# Designing an antibody Fv against a GspF domain protein

The target is a type II secretion system GspF domain-containing protein from Lentisphaerota.

Target sequence: MNLPDKQQRNARFWRKFLRLTRGRVPVLRTLEVVAGEENDAAFRAVISSIKEAMEQGTSMSQALRKYPSEFSASVIELVGMAEKSGAWDEILREIVDGLSEGTFE

Starting Fv, with heavy (HC) and light (LC) chains each numbered sequentially: VH: EVQLVESGGGLVQPKGSLKLSCAASGFFFKFYSMNWVRQAPGKGLEWVARIKDKHNNYVTYYADSVKDRFTISRDDSQSMLYLQMNNLKTEDTAMYYCVRMPKGYWGQGTSVTVSS VL: DIQMTQSPASLSASVGETVTITCRASGNVRNRLAWFQQKQGKSPQLLVYNANNLGDGVPSRFSGSGSGTQYSLKINSLQPEDFGSYYCQHLYGSSYTFGGGTKLEIK

The two are predicted to dock like this:
Amino acid sequence: MNLPDKQQRNARFWRKFLRLTRGRVPVLRTLEVVAGEENDAAFRAVISSIKEAMEQGTSMSQALRKYPSEFSASVIELVGMAEKSGAWDEILREIVDGLSEGTFE
Amino acid sequence: EVQLVESGGGLVQPKGSLKLSCAASGFFFKFYSMNWVRQAPGKGLEWVARIKDKHNNYVTYYADSVKDRFTISRDDSQSMLYLQMNNLKTEDTAMYYCVRMPKGYWGQGTSVTVSS
Amino acid sequence: DIQMTQSPASLSASVGETVTITCRASGNVRNRLAWFQQKQGKSPQLLVYNANNLGDGVPSRFSGSGSGTQYSLKINSLQPEDFGSYYCQHLYGSSYTFGGGTKLEIK
């Protein structure tokens, strides 16, 4: 059996996020695109909730804290580091690789 | 870019003690479970100990062969992994490797010889 | 603790042949299974992680397969540089035990 379905879905989410960020797509547009492509209705609602929180001024790392069953503490801390440092490409790659490898289990 | 450099190996008498160190660089050390693996001369690989990251409360696990004699620890601020080895036995003679898992990045190892 | 039974312990094969090495786990390891190659005098090097993902720079003639308790490493079109020792390791649960290893000798 491959990686758990939830972990594969989360890796797909962050990989899309990384690709669009490298393409200079603004974060709110990125969340809109990824939500539109998400087949799991429950996870799509999570993505939409994160987008709505950020539209109201909440940081991405704080918005993610609302969903600890979807986003590990390690992933949330990495996002917070990216927010402070601006090193989004390096950190998003770390998140994608870690999820694919099972680092955050 | 991932680098793991072990040190602290040497010759020690039975019932002696030794502390191994591993300096990590090229990755965000604090988010990774870290491991020690050993290989006796001419023998296979033996997993020794594991320490989880901060978000997993630094939980530790040990092979039965070293339990209660060895202690794994880490210092995330310095990106260092340690192995304190007490009450050493001749069968602890091996090359000791620092390993980042699950993808398996290995150091070059540090040699420990336990001999009278 | 989950035990890994690796077979064969040794094998000889000619360049160009296909060989398969197997590992059986005493319990389900959920595809958390890695394969390593070790050349004499060197640190082990990753070949496969999570049962079927190739490590960086690993030739495509290597492949991993399996699930549950049964896993295999296949080497197609064996090359002279493939001789050495091979180990499986599970990475599920508490301990991360290794198989006993396979020494591959090229005829």
């Amino acid at each position: 059996m491959n990686l758990p379905d939830k972990q594969q879905r989360n890796a797909r989410f962050w990989r899309k996020f990384l690709r669009l960020t490298r393409g200079r797509v603004p974060v709110l547009r990125t969340l809109e695109v990824v939500a539109g492509e998400e087949n799991d209705a429950a996870f799509r609602a999570v993505i939409s909730s994160i987008k709505e929180a950020m539209e109201q001024g909440t940081s991405m790392s704080q918005a993610l804290r609302k969903y600890p069953s979807e986003f590990s503490a390690s992933v949330i801390e990495l996002v917070g580091m990216a927010e402070k440092s601006g090193a989004w490409d390096e950190i998003l790659r770390e998140i994608v690789d870690g999820l694919s490898e099972g680092t955050f289990e | 870019e991932v680098q793991l450099v072990e040190s602290g190996g040497g010759l020690v008498q039975p019932k002696g003690s030794l502390k191994l160190s591993c300096a990590a660089s090229g990755f965000f050390f604090k988010f990774y479970s870290m491991n020690w693996v050993r290989q006796a001369p001419g023998k296979g690989l033996e997993w020794v100990a594991r320490i989880k990251d901060k978000h997993n409360n630094y939980v530790t696990y040990y092979a039965d062969s070293v339990k209660d004699r060895f202690t794994i620890s880490r210092d995330d601020s310095q990106s260092m992994l340690y192995l304190q080895m007490n009450n050493l036995k001749t069968e602890d003679t091996a090359m000791y490797y620092c390993v980042r898992m699950p993808k398996g990045y290995w150091g070059q190892g540090t040699s420990v010889t336990v001999s009278s | 603790d989950i035990q890994m039974t690796q077979s064969p312990a040794s094998l000889s094969a000619s360049v160009g042949e296909t060989v398969t090495i197997t590992c059986r786990a005493s319990g389900n390891v959920r595809n958390r299974l890695a394969w390593f190659q070790q050349k004499q005098g060197k640190s082990p090097q990753l070949l496969v992680y999570n049962a079927n993902n190739l490590g960086d720079g690993v030739p495509s003639r290597f492949s991993g397969s399996g699930s549950g308790t049964q896993y295999s490493l296949k080497i197609n079109s064996l090359q002279p540089e493939d001789f050495g020792s091979y180990y499986c390791q599970h990475l599920y649960g508490s301990s991360y035990t290794f198989g006993g290893g396979t020494k591959l000798e090229i005829k």

All structures and binding outcomes here come from computer predictions, with nothing measured in the lab.

## 1. Is D to S at HC position 53, with N to S at LC position 50, an upgrade?

No, it is a predicted downgrade. HC D53 only grazes the target's S74, and serine drifts out of contact. In CDR-L2, LC N50 hydrogen bonds to the backbone of target S100, which the shorter serine hardly reaches.

New bonds elsewhere, from HC N56 to the target's F104 and E105 backbone and from HC K103 to target D97, don't compensate. Neither change is kept.

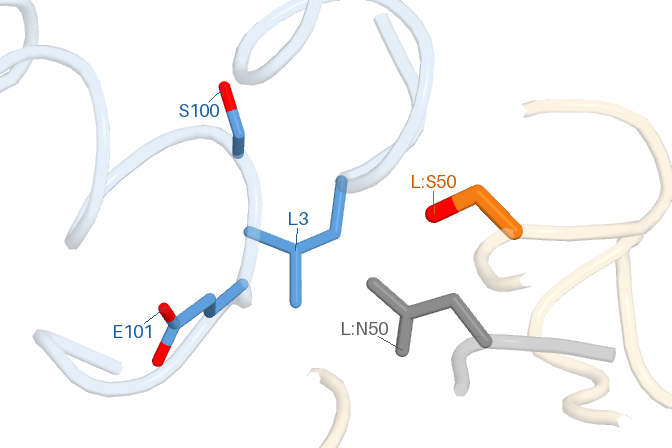
N to S at LC position 50 near target S100 and E101, with the old side chain gray, the new one orange and target residues blue. Only one of the repeated predictions is pictured each time, with dashes for its possible hydrogen bonds; the text goes by what most predictions agree on, which may be fewer bonds.

## 2. Does binding survive R to K at LC position 32 intact?

Yes, it is predicted to hold about level. This CDR-L1 arginine forms a salt bridge with E105 at the target's tail, and lysine, also long and positive, does the same. With no gain, arginine stays.

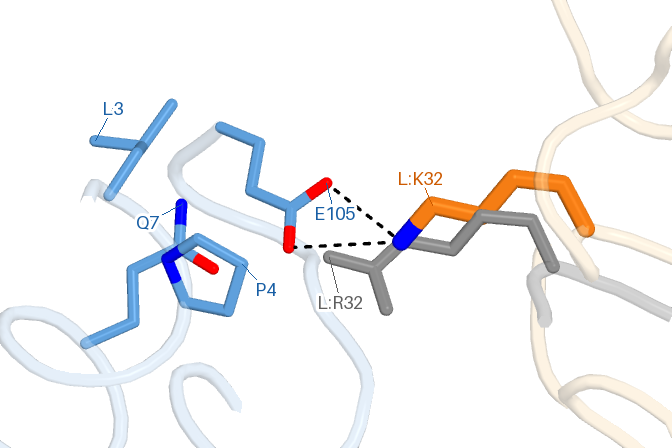
R to K at LC position 32, with target L3, P4, Q7 and E105.

## 3. Does H to Y at HC position 55, with K to R at HC position 103, do anything to binding?

Yes, the pair weakens predicted binding. In CDR-H2, HC H55 rests against the target's A73 and S74 and hydrogen bonds to E77. Tyrosine keeps touching them but loses that bond, and HC K30 loses its salt bridge to E77 too.

In CDR-H3, arginine preserves lysine's salt bridge to target E101, so suspicion falls on the tyrosine, though this mutant can't separate them. Both are dropped.

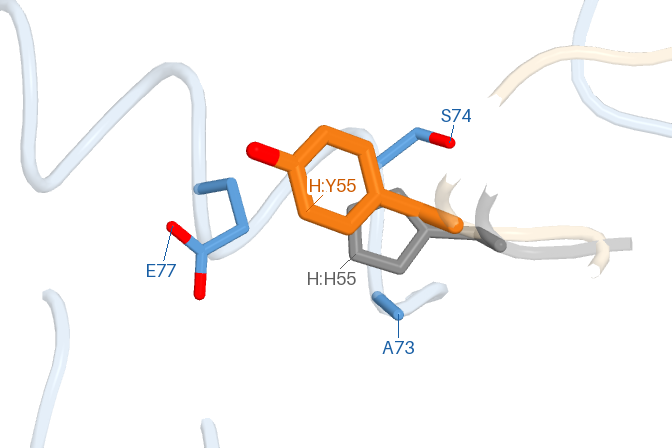
H to Y at HC position 55, with target A73, S74 and E77.

## 4. Is F to L at HC position 28, with N to S at LC position 31, an upgrade?

No, the model calls it a downgrade, and neither is kept. In CDR-H1, the ring of HC F28 lies across the target's M81, E90, I91 and E94, while leucine reaches only E94. LC position 31 has no lasting contact either way, so the lost hydrophobic packing is the likelier cause.

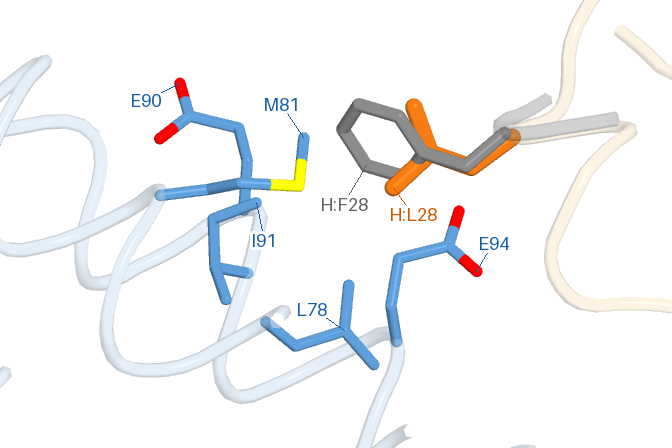
F to L at HC position 28, with target M81, E90, I91 and E94.

## 5. Does binding survive F to V at HC position 31 intact?

No, predicted binding weakens sharply. HC F31, also in CDR-H1, nestles against a target helix at S74, E77, L78 and M81. With valine, the Fv can't be placed reliably at all. Hydrophobic character alone seems insufficient without the ring's reach and shape, so phenylalanine stays.

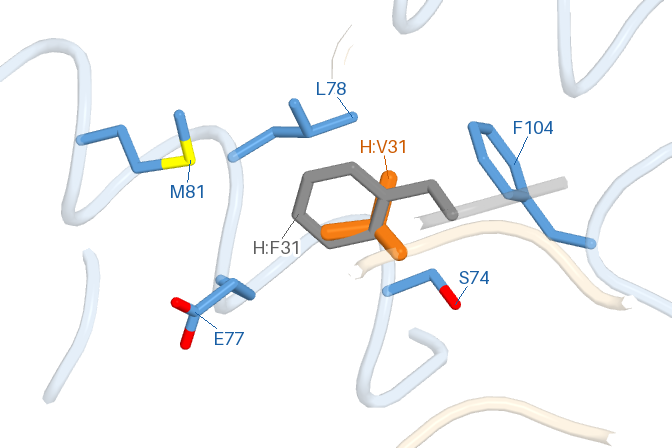
F to V at HC position 31, with target S74, E77, L78 and M81.

## 6. Does R to K at LC position 32, with N to E at LC position 52, do anything to binding?

Not really, the prediction is neutral, and neither is adopted. LC position 52 stays clear of the target as either residue. This time LC K32 fails to hold the salt bridge with target E105, suggesting that this particular bridge is dispensable.

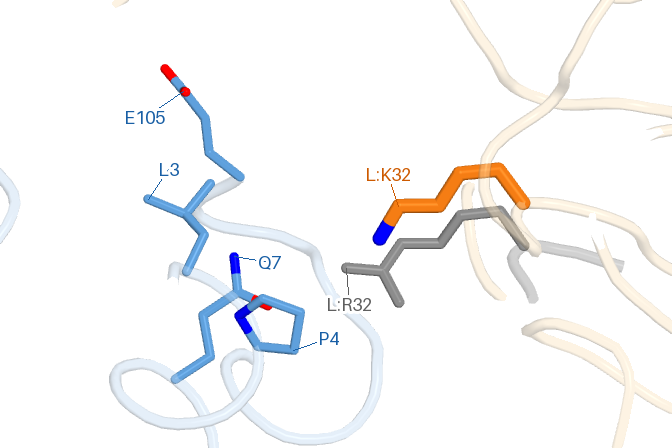
R to K at LC position 32, shown with target Q7 and E105.

## 7. Is F to T at HC position 31, with P to T at HC position 102, an upgrade?

No, it is a large predicted downgrade, with no trustworthy binding arrangement. Small, polar threonines replace both the ring against target L78 and M81 and the rigid CDR-H3 proline against target E101. The valine result suggests that losing the ring could be enough, but the proline's share is unknown. Both are discarded.

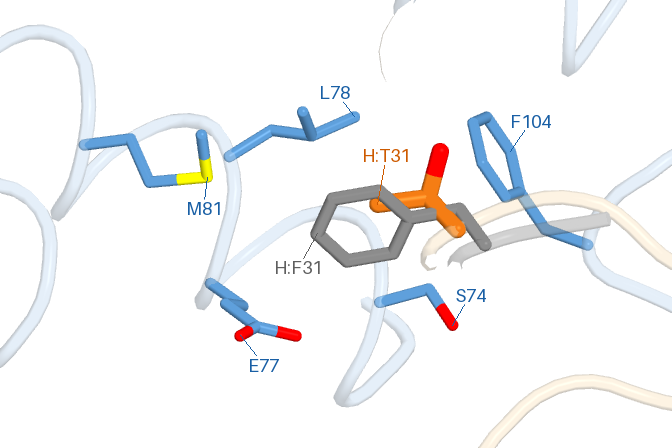
F to T at HC position 31, with target S74, E77, L78 and M81.

## 8. Does binding survive R to G at LC position 32 intact?

No, it falls steeply in the model, so arginine remains. Glycine has no side chain to pair with target E105. Yet mutant 6 loses the same bridge at little cost, so contacts don't fully explain this. Perhaps nearby positive charge still helps, or glycine makes the loop too flexible.

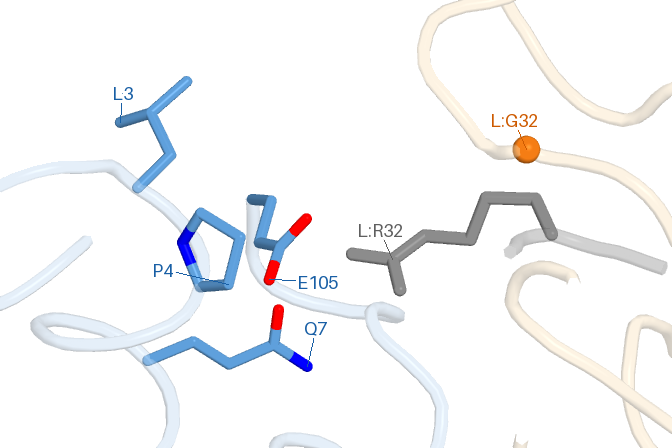
R to G at LC position 32, with target L3, P4, Q7 and E105.

## 9. Does F to W at HC position 31 do anything to binding?

Yes, it is predicted to weaken it greatly and is dropped. Tryptophan offers a larger ring to the target's S74, E77, L78 and M81, but no dependable complex emerges. Since smaller residues also fare badly, this spot probably needs a close match to phenylalanine's size and shape.

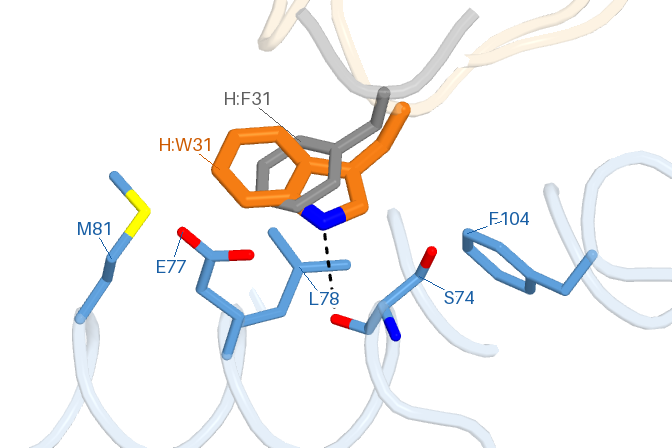
F to W at HC position 31, with target S74, E77, L78 and M81.

## 10. Is F to Y at HC position 28 an upgrade?

No, more of a predicted sidegrade. Tyrosine preserves the ring's contacts with target M81, E90, I91 and E94, and its hydroxyl adds a hydrogen bond to E90. That bond may only repay the cost of pulling the hydroxyl out of water. The starting Fv remains the best design so far.

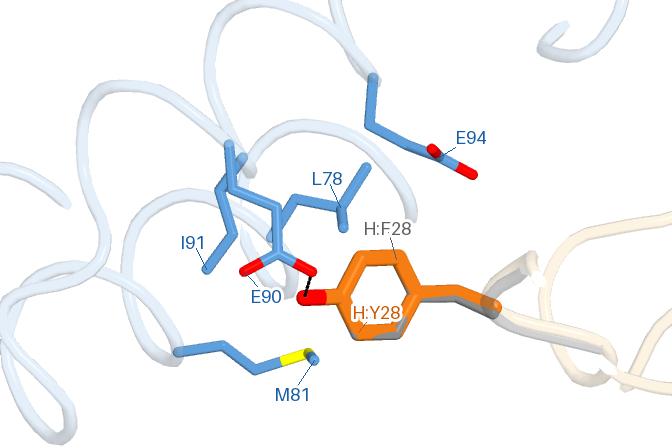
F to Y at HC position 28, with target M81, E90, I91 and E94.

## 11. Does binding survive Y to K at HC position 32 intact?

Yes, and it is predicted to improve. In CDR-H1, HC Y32 hydrogen bonds to target E94 and leans against it and T103. Lysine keeps the T103 contact and forms a salt bridge with E94, while LC N50 gains a hydrogen bond to the target's E101 backbone.

A positive charge plausibly suits this acidic surface better than a neutral hydroxyl. This becomes the best design so far, and later mutants carry HC K32.

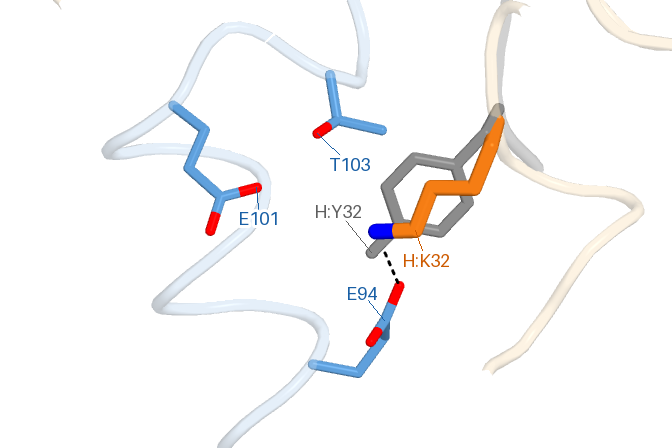
Y to K at HC position 32, with target E94, E101 and T103.

## 12. Does H to Y at HC position 55, with Y to D at LC position 49, do anything to binding?

Yes, predicted binding is much weaker, and both are dropped. Tyrosine at HC position 55 again costs the hydrogen bond and the HC K30 salt bridge to target E77. LC Y49, a framework residue, lies against target E101, whereas aspartate loses touch and may be repelled by its like charge.

HC P102 also slips off target G102 and T103, and a new hydrogen bond from HC D53 to target S74 is no rescue.

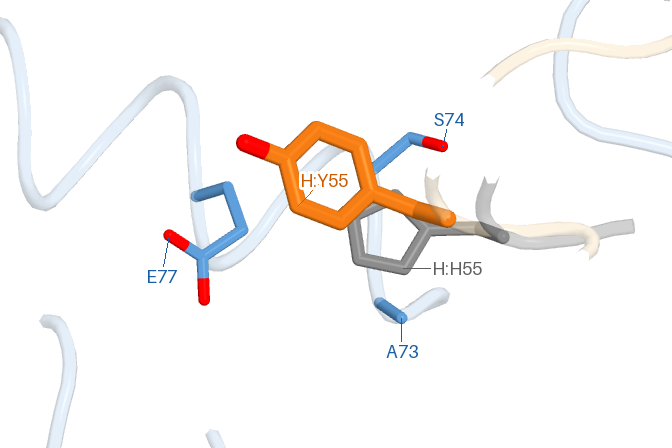
H to Y at HC position 55, beside target A73, S74 and E77.

## 13. Is N to K at HC position 56, with N to K at LC position 50, an upgrade?

Yes, a predicted upgrade. In CDR-H2, HC N56 merely brushes target E105, while the longer lysine hydrogen bonds to its backbone. LC K50 keeps the bond to the target's S100 backbone, trades the E101 backbone bond for packing, and adds a salt bridge to E105.

Both bring positive charge to the target's acidic tail, though neither is tested alone. Both join HC K32 in the best design so far.

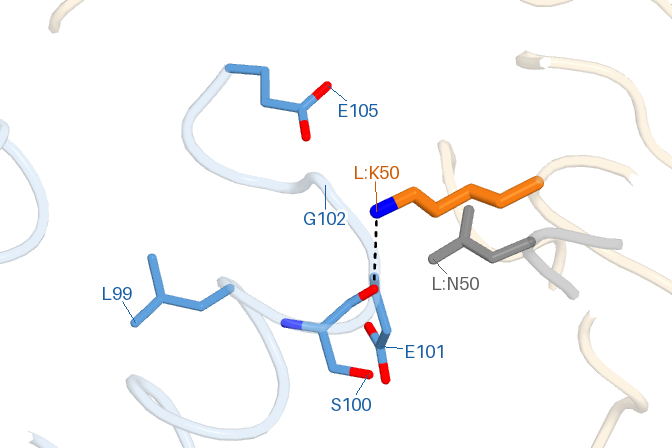
N to K at LC position 50, with target S100, E101 and E105.

## 14. Does binding survive F to G at HC position 28 intact?

No, it weakens in the prediction. Glycine gives up the ring's contacts with target M81, E90 and I91 and scarcely meets E94. HC K32 also shifts from target E94 to E101 and T103. As with leucine, the missing ring seems to matter, so phenylalanine stays.

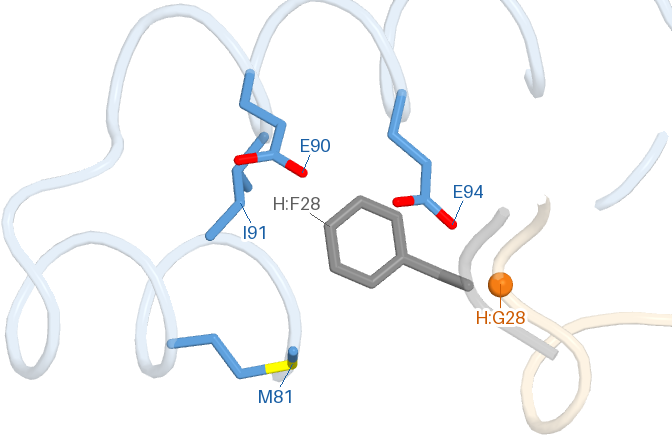
F to G at HC position 28, with target M81, E90, I91 and E94.

## 15. Does H to Y at HC position 55 do anything to binding on its own?

Yes, it weakens modelled binding and is not kept. Tyrosine still touches target A73, S74 and E77, but E77 again loses its bonds to this position and HC K30. Extra packing between LC R32 and target E105 doesn't make up for it. The compact histidine probably lets both partners reach E77, where tyrosine gets in the way.

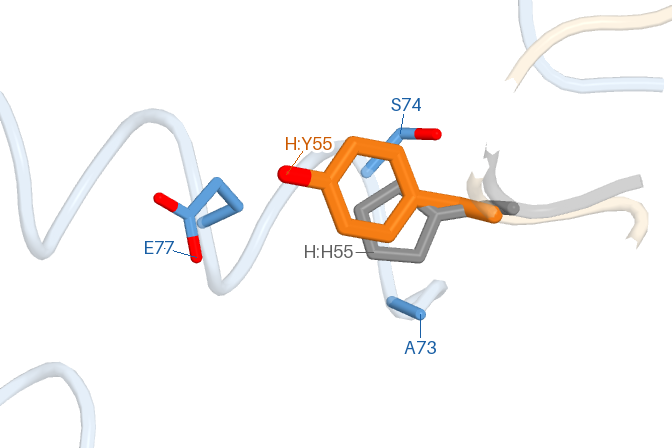
H to Y at HC position 55, next to target A73, S74 and E77.

## 16. Is F to Y at HC position 28 an upgrade alongside the added lysines?

No, the model again gives a sidegrade. The ring covers the same target patch, from M81 to E94, and the hydroxyl again bonds to E90. The two aromatics look interchangeable here, and phenylalanine is retained.

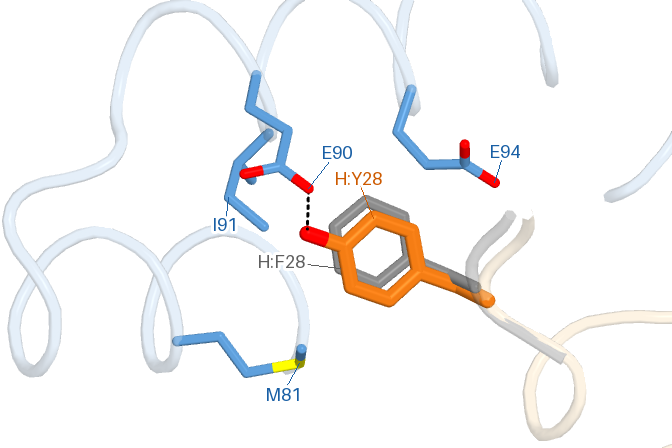
F to Y at HC position 28, beside target M81, E90, I91 and E94.

## 17. Does binding survive F to K at HC position 28, with F to G at HC position 31, intact?

No, predicted binding drops heavily, leaving no credible placement. Both rings covering the target's L78, M81 and I91 are gone. Lysine might seem suited to target E90 and E94, but it can't rescue this pair, whose separate effects are unknown. Both are discarded.

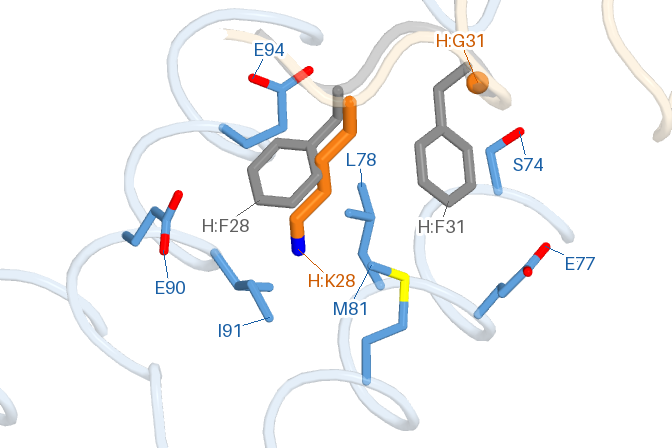
F to K at HC position 28 and F to G at HC position 31, laid onto the earlier design's pose, with target L78, M81, I91 and E94.

## 18. Does F to D at HC position 28, with K to R at LC position 50, do anything to binding?

Yes, it greatly weakens predicted binding, and the complex becomes too uncertain to read. Aspartate replaces the ring with a negative charge beside target E90 and E94. Arginine retains the positive charge that LC K50 offers target E105, making aspartate the likelier culprit, though that is unproven. Neither is kept.

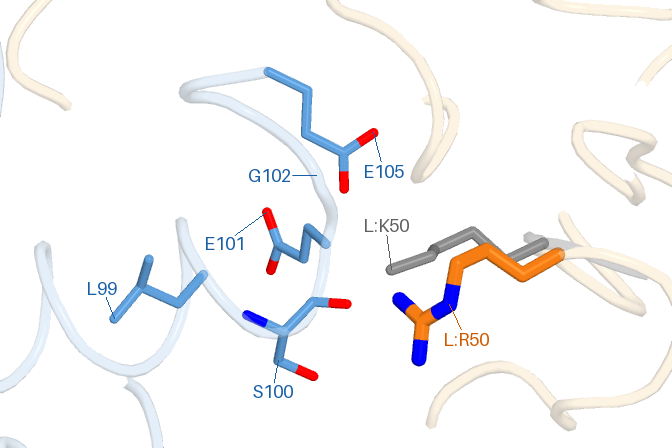
K to R at LC position 50, laid onto the earlier design's pose, with target S100, E101 and E105.

## What does this target want from a binder?

The best design overall is mutant 13, with Y to K at HC position 32 and N to K at HC position 56 and LC position 50. Its interface is confidently modelled, and it is predicted to bind better than the starting Fv.

Final sequence: VH: EVQLVESGGGLVQPKGSLKLSCAASGFFFKFKSMNWVRQAPGKGLEWVARIKDKHKNYVTYYADSVKDRFTISRDDSQSMLYLQMNNLKTEDTAMYYCVRMPKGYWGQGTSVTVSS VL: DIQMTQSPASLSASVGETVTITCRASGNVRNRLAWFQQKQGKSPQLLVYKANNLGDGVPSRFSGSGSGTQYSLKINSLQPEDFGSYYCQHLYGSSYTFGGGTKLEIK

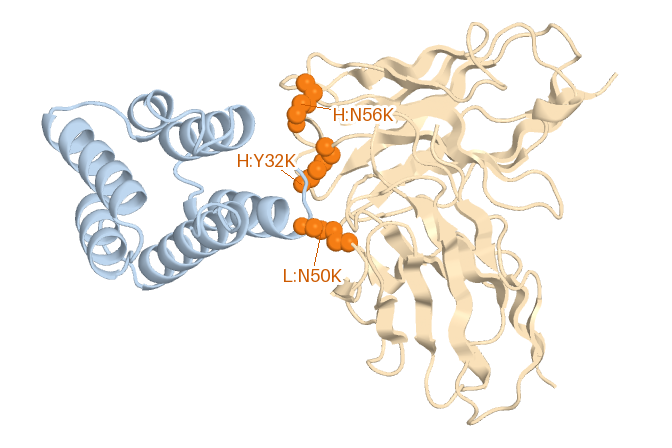
The whole final complex, with the target pale blue, the binder pale orange and side chains that differ from the start as orange spheres.

The predictions favor aromatic rings against the target's helices: phenylalanine at HC position 31 for L78 and M81, and phenylalanine or tyrosine at HC position 28 for M81 and I91.

Around those rings, they favor positive side chains facing the target's glutamates. HC K30 pairs with E77, helped by HC H55, and HC K32 pairs with E94. HC R100 and HC K103 meet E101, while LC K50, HC K56 and arginine or lysine at LC position 32 gather around E105. HC P102 and LC Y49 add packing near the target's tail.

They disfavor resizing HC F31, removing the ring at HC position 28, tyrosine at HC position 55 and glycine at LC position 32. Aspartate at HC position 28 or LC position 49 also looks risky beside this acidic surface, although each is tried only with another change.